A three-helix minibinder against soluble epoxide hydrolase

The target was soluble epoxide hydrolase, an enzyme that converts fatty acid epoxides into diols. Its site was a largely hydrophobic patch of helices and loops, with several arginines.

Target sequence: MTKVEFIKIETNGVRIHMAVSGPTKGPLIILLHGFPEFWYGFRKQIEPLVKAGYRVVVPDQRGYNFSEKPEKIENYTLDQLARDVIGIIQFFKREKACIIGHDWGGLVAWHLASYHGQYVDKLIVINSPHPLVMMKCYVPIQWVRSLYILFFQMPNVPEQLLKARKYALLANVLKRTSKEGTFSHDELENYKESWSNSRAISSMINWYRALRKDLRLISESPKVQVPVQILWGQKDVFLAKGLAKRSLQYCTDGSLVLISATHWVQHEQPLIVNQLILEFLKS

Starting binder: LLEGLDLPERFPANLWADDVREYYRQNGPDKSAMNAGFDRLLAEAGDDAFLRASIEFMRRRMERLTA

The two are predicted to dock like this:
Amino acid sequence: MTKVEFIKIETNGVRIHMAVSGPTKGPLIILLHGFPEFWYGFRKQIEPLVKAGYRVVVPDQRGYNFSEKPEKIENYTLDQLARDVIGIIQFFKREKACIIGHDWGGLVAWHLASYHGQYVDKLIVINSPHPLVMMKCYVPIQWVRSLYILFFQMPNVPEQLLKARKYALLANVLKRTSKEGTFSHDELENYKESWSNSRAISSMINWYRALRKDLRLISESPKVQVPVQILWGQKDVFLAKGLAKRSLQYCTDGSLVLISATHWVQHEQPLIVNQLILEFLKS
Amino acid sequence: LLEGLDLPERFPANLWADDVREYYRQNGPDKSAMNAGFDRLLAEAGDDAFLRASIEFMRRRMERLTA
Repeated sequence: MTKVEFIKIETNGVRIHMAVSGPTKGPLIILLHGFPEFWYGFRKQIEPLVKAGYRVVVPDQRGYNFSEKPEKIENYTLDQLARDVIGIIQFFKREKACIIGHDWGGLVAWHLASYHGQYVDKLIVINSPHPLVMMKCYVPIQWVRSLYILFFQMPNVPEQLLKARKYALLANVLKRTSKEGTFSHDELENYKESWSNSRAISSMINWYRALRKDLRLISESPKVQVPVQILWGQKDVFLAKGLAKRSLQYCTDGSLVLISATHWVQHEQPLIVNQLILEFLKS
Repeated sequence: LLEGLDLPERFPANLWADDVREYYRQNGPDKSAMNAGFDRLLAEAGDDAFLRASIEFMRRRMERLTA
């Protein structure tokens, strides 16, 4: 069994809890989880990457699990989230890291690679569009899939509903939007424990609130100059696969692989995802 | 435009409907926070017609769920 250690560090003015594994001098990989997960969302990726010789780091990003949870919405802009990752790279004494992001972690990874590309060796994004593609997509079917994001813009009401009934809404999101059997009862209890941390629910929602304010006025973004692999579970009910193709326009050197899976692709198809990641990192 | 759309059971809008109903069943009919939330979203939308229509669609759906 691969040994996973847990540490907390100070980065970009916040304390970040993280899972760490693999050879101390190995090339650095940072895996960035999305909503509503934490480092645990990449549990099936750690061991294969460690066995391939990588130093693997999976932070609980700000607002999640045991990491610090600043109260103000402006503490959750994409640039703030990306600067946390830069501080992690510097803590591990690397000039660059390979960045793998899923969902919201993918939005952070896109931003990091676009605006702070000197810290990124290669980028892999999993079911996560470029931030401007996310903000500018007016395709009717994507609008329907995105209505919950508009709901999250309301103050207080989303927090009350997500906390209610022992986090039943969030647990149902994981269960009912994934293939049957993807999340066990014990795994869902681990997620509920992470959500029970003080201010976790409100902080996680604040990512959505900050994005709307952050991207409202932006009309362009630099292309990502480093190699990019986009992995996409094509049955995703939140994010239509057409967003993946549109995101390639922001890549100088990008590729797209569609996978028979939902939004929860690294949970549902871990062997395929792990193989694609390893092949891309060697290329 | 949106009234003819059948939302699959797995879409997020359908997933939270039962939890919304149960929340208001347990906590009473006071919708003042929700109404204030919609008023605030409409004020922030300004003259963006598509955004205003989206907020109104969501408000009407929440009204039906919590009736």

All structures and outcomes here were computed, and none was measured. The binder had 67 residues, so every residue numbered above that belongs to the target.

Initially, the binder's first helix stretched from the target's Val237 and Phe238 to Leu161 and Arg165. The second covered Met154, and the third lay against Trp143, Leu147, Leu150 and Phe151. Each step changed the template, meaning the best design so far.

Upon the changes D19L, F50D and S54T, the complex was predicted to form less readily. Asp19 had formed a salt bridge with Arg165, while Phe50 and Ser54 had met Trp143, the serine through a hydrogen bond. The variant could not be placed reliably, and no single change could be blamed.

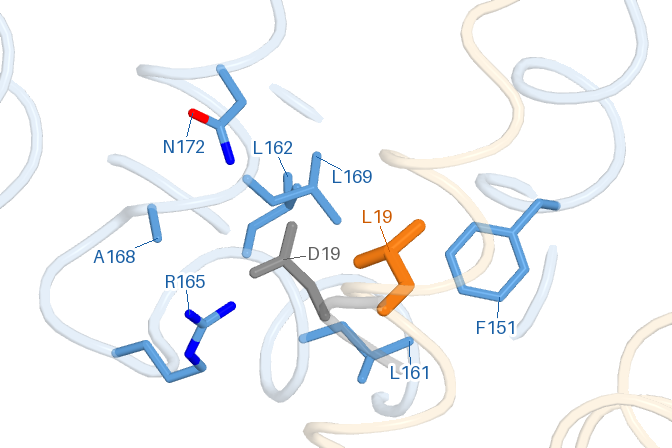
D19L near the target's Arg165 and Leu169, laid onto the template's pose, with the old side chain gray, the new one orange and target residues blue. Only one of the repeated predictions is pictured each time, with dashes for its possible hydrogen bonds; the discussion ignores those that don't recur across predictions.

With F11L, P12L and D19L introduced, the predicted verdict for binding was a large improvement, and this variant became the template. The pose shifted. Leu11 kept little of Phe11's broad contact, only grazing Arg176 and Val237, while Leu12 added Arg145 and Val237 to the proline's contact with Phe238. Leu19 exchanged the salt bridge for Phe151 and Leu161, and Trp16 reached Leu147. Better burial of hydrophobic surface may have outweighed contacts lost near the binder's N-terminus, but the credit belonged to the changes jointly.

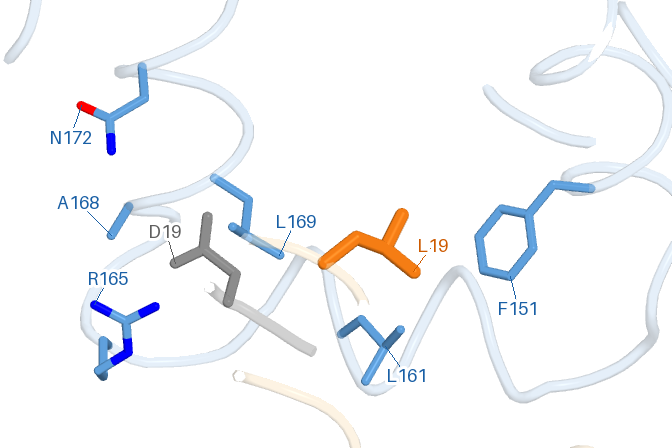
D19L with the target's Phe151, Leu161, Arg165 and Leu169.

Next came R61M, which gave a tighter predicted binder and was carried forward. Arg61, on the third helix, had brushed Val144 and Leu147, whereas Met61 made no lasting target contact. Elsewhere, Met34 gained Phe151 and Phe50 lost Tyr138. Removing a charge beside hydrophobic surface may have helped, though the contacts gave no clear explanation.

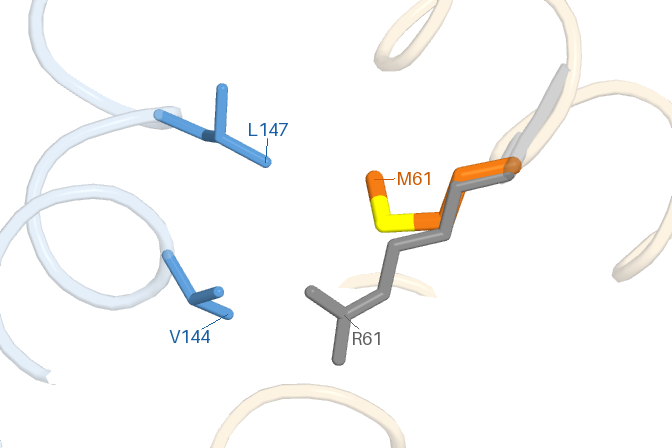
R61M beside the target's Val144 and Leu147.

Against the target, the L11H, E22D, Y23L variant was predicted to perform far worse than the template. Leu11 had by now settled against Arg176, Thr177 and Val237. Glu22 had paired with Arg165 while touching Leu161, Ala164 and Leu169, and Tyr23 had rested on Leu161. No dependable pose emerged. Aspartate kept the charge but may have lacked the reach, although either accompanying change could have been responsible.

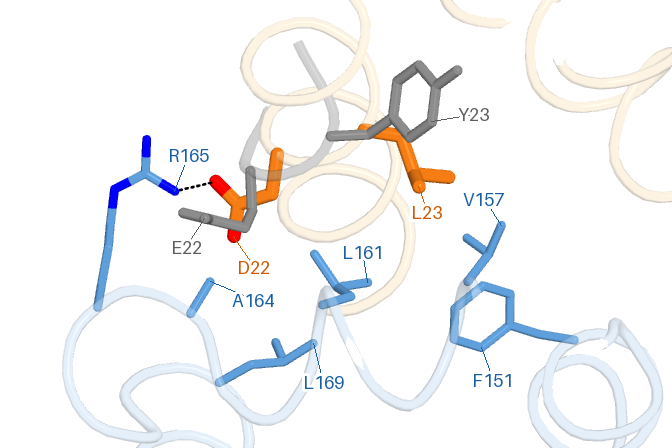
E22D and Y23L near the target's Leu161, Ala164, Arg165 and Leu169.

Upon the changes E9Q, L12A and Y23D, the modelled complex formed far less readily, and its arrangement was uncertain. Glu9 had only skimmed Ile141 and Arg145, but Leu12 had leaned on Arg145 and Phe238, and Tyr23 on Leu161. Shrinking one hydrophobic side chain and putting a charge beside a target leucine were both plausible costs.

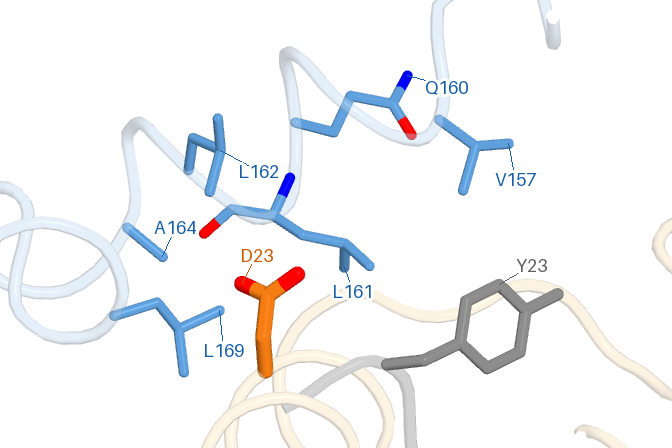
Y23D near the target's Val157, Gln160 and Leu161, laid onto the template's pose.

When F50D was introduced alone, the computed verdict for binding was impairment. Phe50 had lain against Trp143, but the aspartate found no stable partner, and Ser54 also lost its hydrogen bond and packing there. A small charged group was probably a poor substitute for an aromatic ring beside tryptophan.

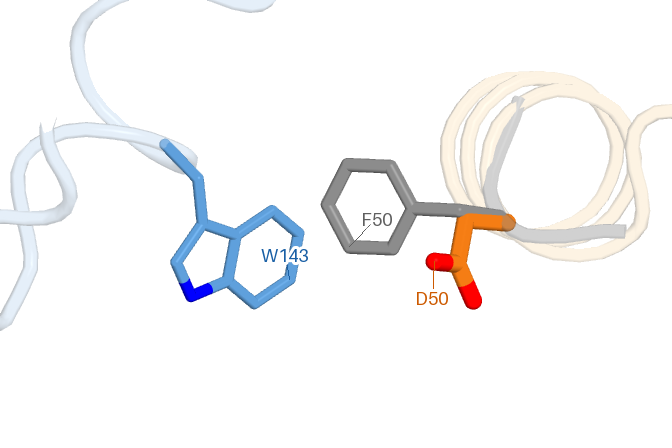
F50D beside the target's Trp143.

The next step combined P8N, L11M and L15H, and yielded a much looser predicted binder. Asn8 kept the proline's contact with Val237 but not with Arg145. Met11 lost Thr177 and only grazed Arg176 and Val237, and His15 met Arg176 where Leu15 had met Val173. Leu19 also left Phe151. Despite a new salt bridge from Asp6 to Arg145, the first helix seemed less well seated.

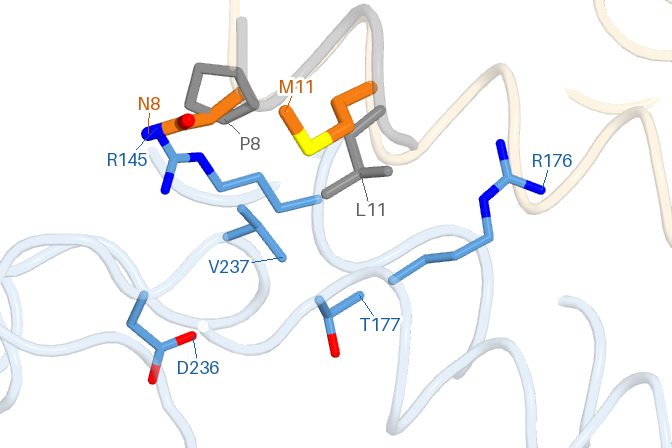
P8N and L11M near the target's Arg145, Arg176, Thr177 and Val237.

The F38L variant was predicted to perform worse than the template. Leucine still touched Met154, as the phenylalanine had, but Met34 lost Phe151 and Val157, and Met62 lost Phe151. The larger ring may have held these neighbouring binder side chains in place.

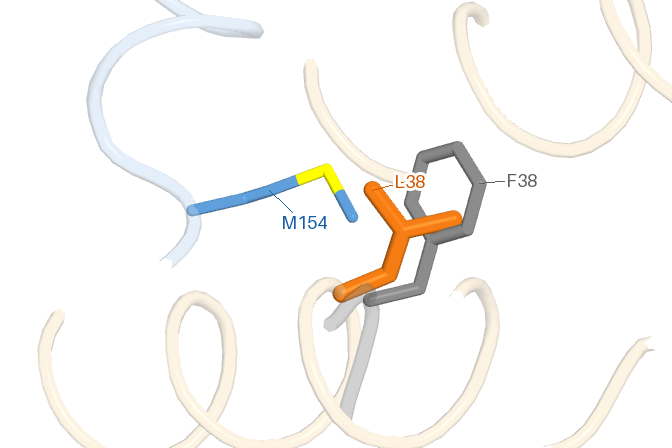
F38L beside the target's Met154.

Upon the change E22K, the complex was predicted to form far less readily. Glu22 had supplied both a salt bridge to Arg165 and packing around Leu161, and with lysine no trustworthy pose remained. Made alone, this change showed that the position mattered, most likely because a positive charge now faced the arginine.

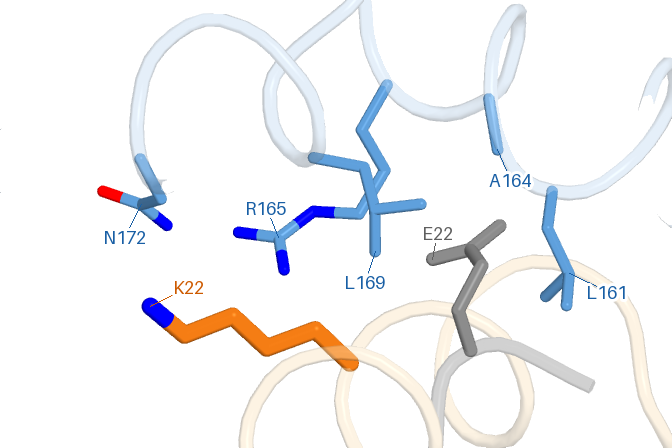
E22K among the target's Leu161, Ala164, Arg165 and Leu169.

With Q26F introduced, the modelled verdict for binding was impairment. Gln26 had hydrogen-bonded to the backbone of Gln160, whereas phenylalanine merely rested against that residue. The ring had no hydrogen-bonding group, and its packing apparently did not compensate.

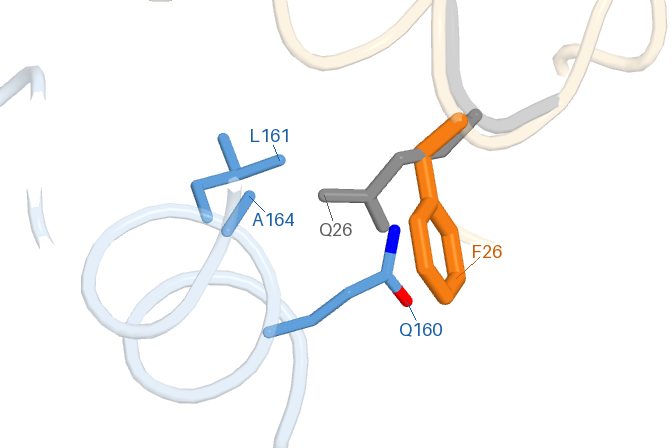
Q26F near the target's Gln160, Leu161 and Ala164.

L41F was evaluated next, and the result was a far looser predicted binder. Leu41, on the second helix, had fitted against Gln153 and Met154. Phenylalanine kept Gln153 but traded Met154 for Leo150's side chain, that is, the target's Leu150, which Ile55 then lost. Met34 also left Phe151 and Val157. The extra bulk probably displaced good packing nearby.

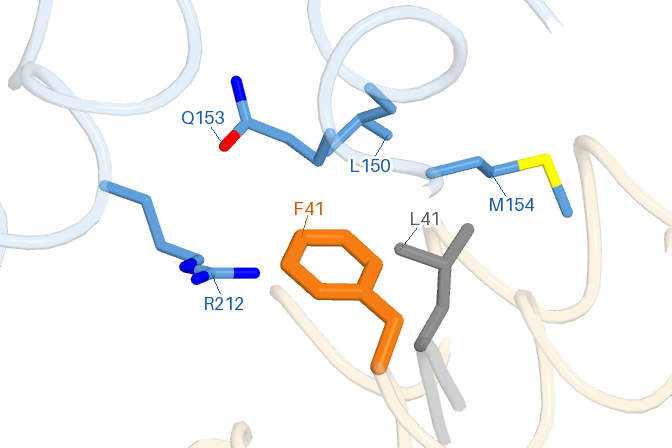
L41F among the target's Leu150, Gln153, Met154 and Arg212.

Against the target, the L7E, L19F, F50E variant was expected to perform worse than the template. Position 7 had no persistent contact before or after. Phe19 touched Leu161, Leu162, Leu169 and Val173 but gave up Phe151, and Glu50 met Pro140 instead of Trp143. Gln26 lost its backbone hydrogen bond too. The result agreed with the cost of F50D, but left the effect of Phe19 itself unresolved.

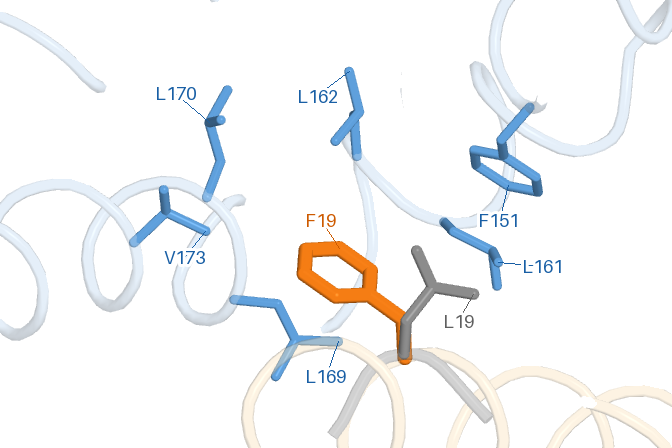
L19F among the target's Phe151, Leu161, Leu162, Leu169 and Val173.

Upon the change L51A, the complex was predicted to form about as readily, and the template was kept. Leu51 had only brushed Leu150 and Arg212, and alanine made no regular contact. This marginal position apparently had little to lose.

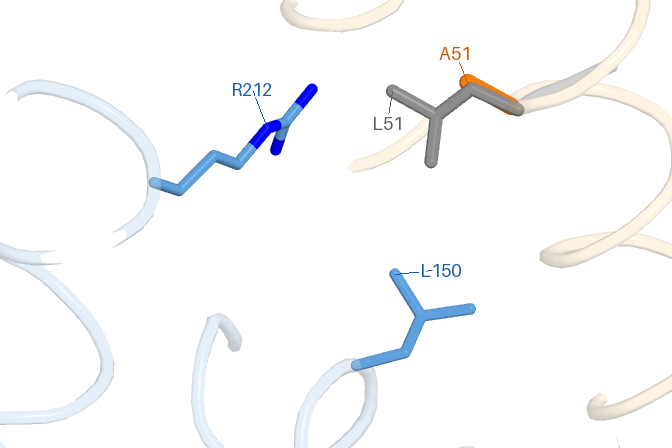
L51A near the target's Leu150 and Arg212.

When E22R, F38M and E44V were introduced, the predicted verdict for binding was severe impairment, with no reliable placement of the binder. Glu22 had paired with Arg165, Phe38 had covered Met154, and Glu44 had only just reached Arg212. The charge reversal echoed E22K, although the other changes may have contributed.

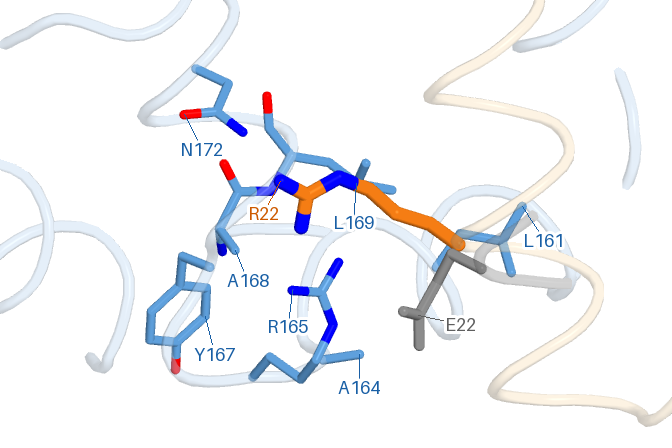
E22R near the target's Leu161, Arg165 and Leu169, laid onto the template's pose.

The best design overall carried F11L, P12L, D19L and R61M. It was predicted to bind far better than the start, with a confidently modelled interface.

Final binder: LLEGLDLPERLLANLWADLVREYYRQNGPDKSAMNAGFDRLLAEAGDDAFLRASIEFMRRMMERLTA

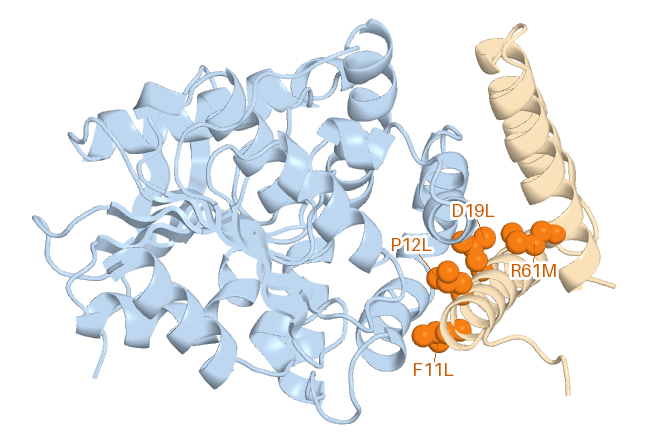
The final complex, with the target pale blue, the binder pale orange and side chains that differ from the start as orange spheres.

The predictions favored a hydrophobic face on the binder's first helix, with leucines at 11 and 12 toward the target's Val237 and Phe238, and at 19 toward Phe151 and Leu161, though these were supported only as a group. Leu15, Trp16 and Tyr23 completed that face. Beside it, they favored glutamate at 22 for Arg165 and a hydrogen-bonding glutamine at 26 for the Gln160 backbone. Around Met154, phenylalanine suited position 38 and leucine position 41. On the third helix, they favored aromatic Phe50 with Ser54 at Trp143, and methionine over arginine at 61, while position 51 tolerated alanine. The changes to avoid, by prediction, were a positive charge at 22, an acid at 50, an aromatic ring at 26 or 41, and a smaller side chain at 38.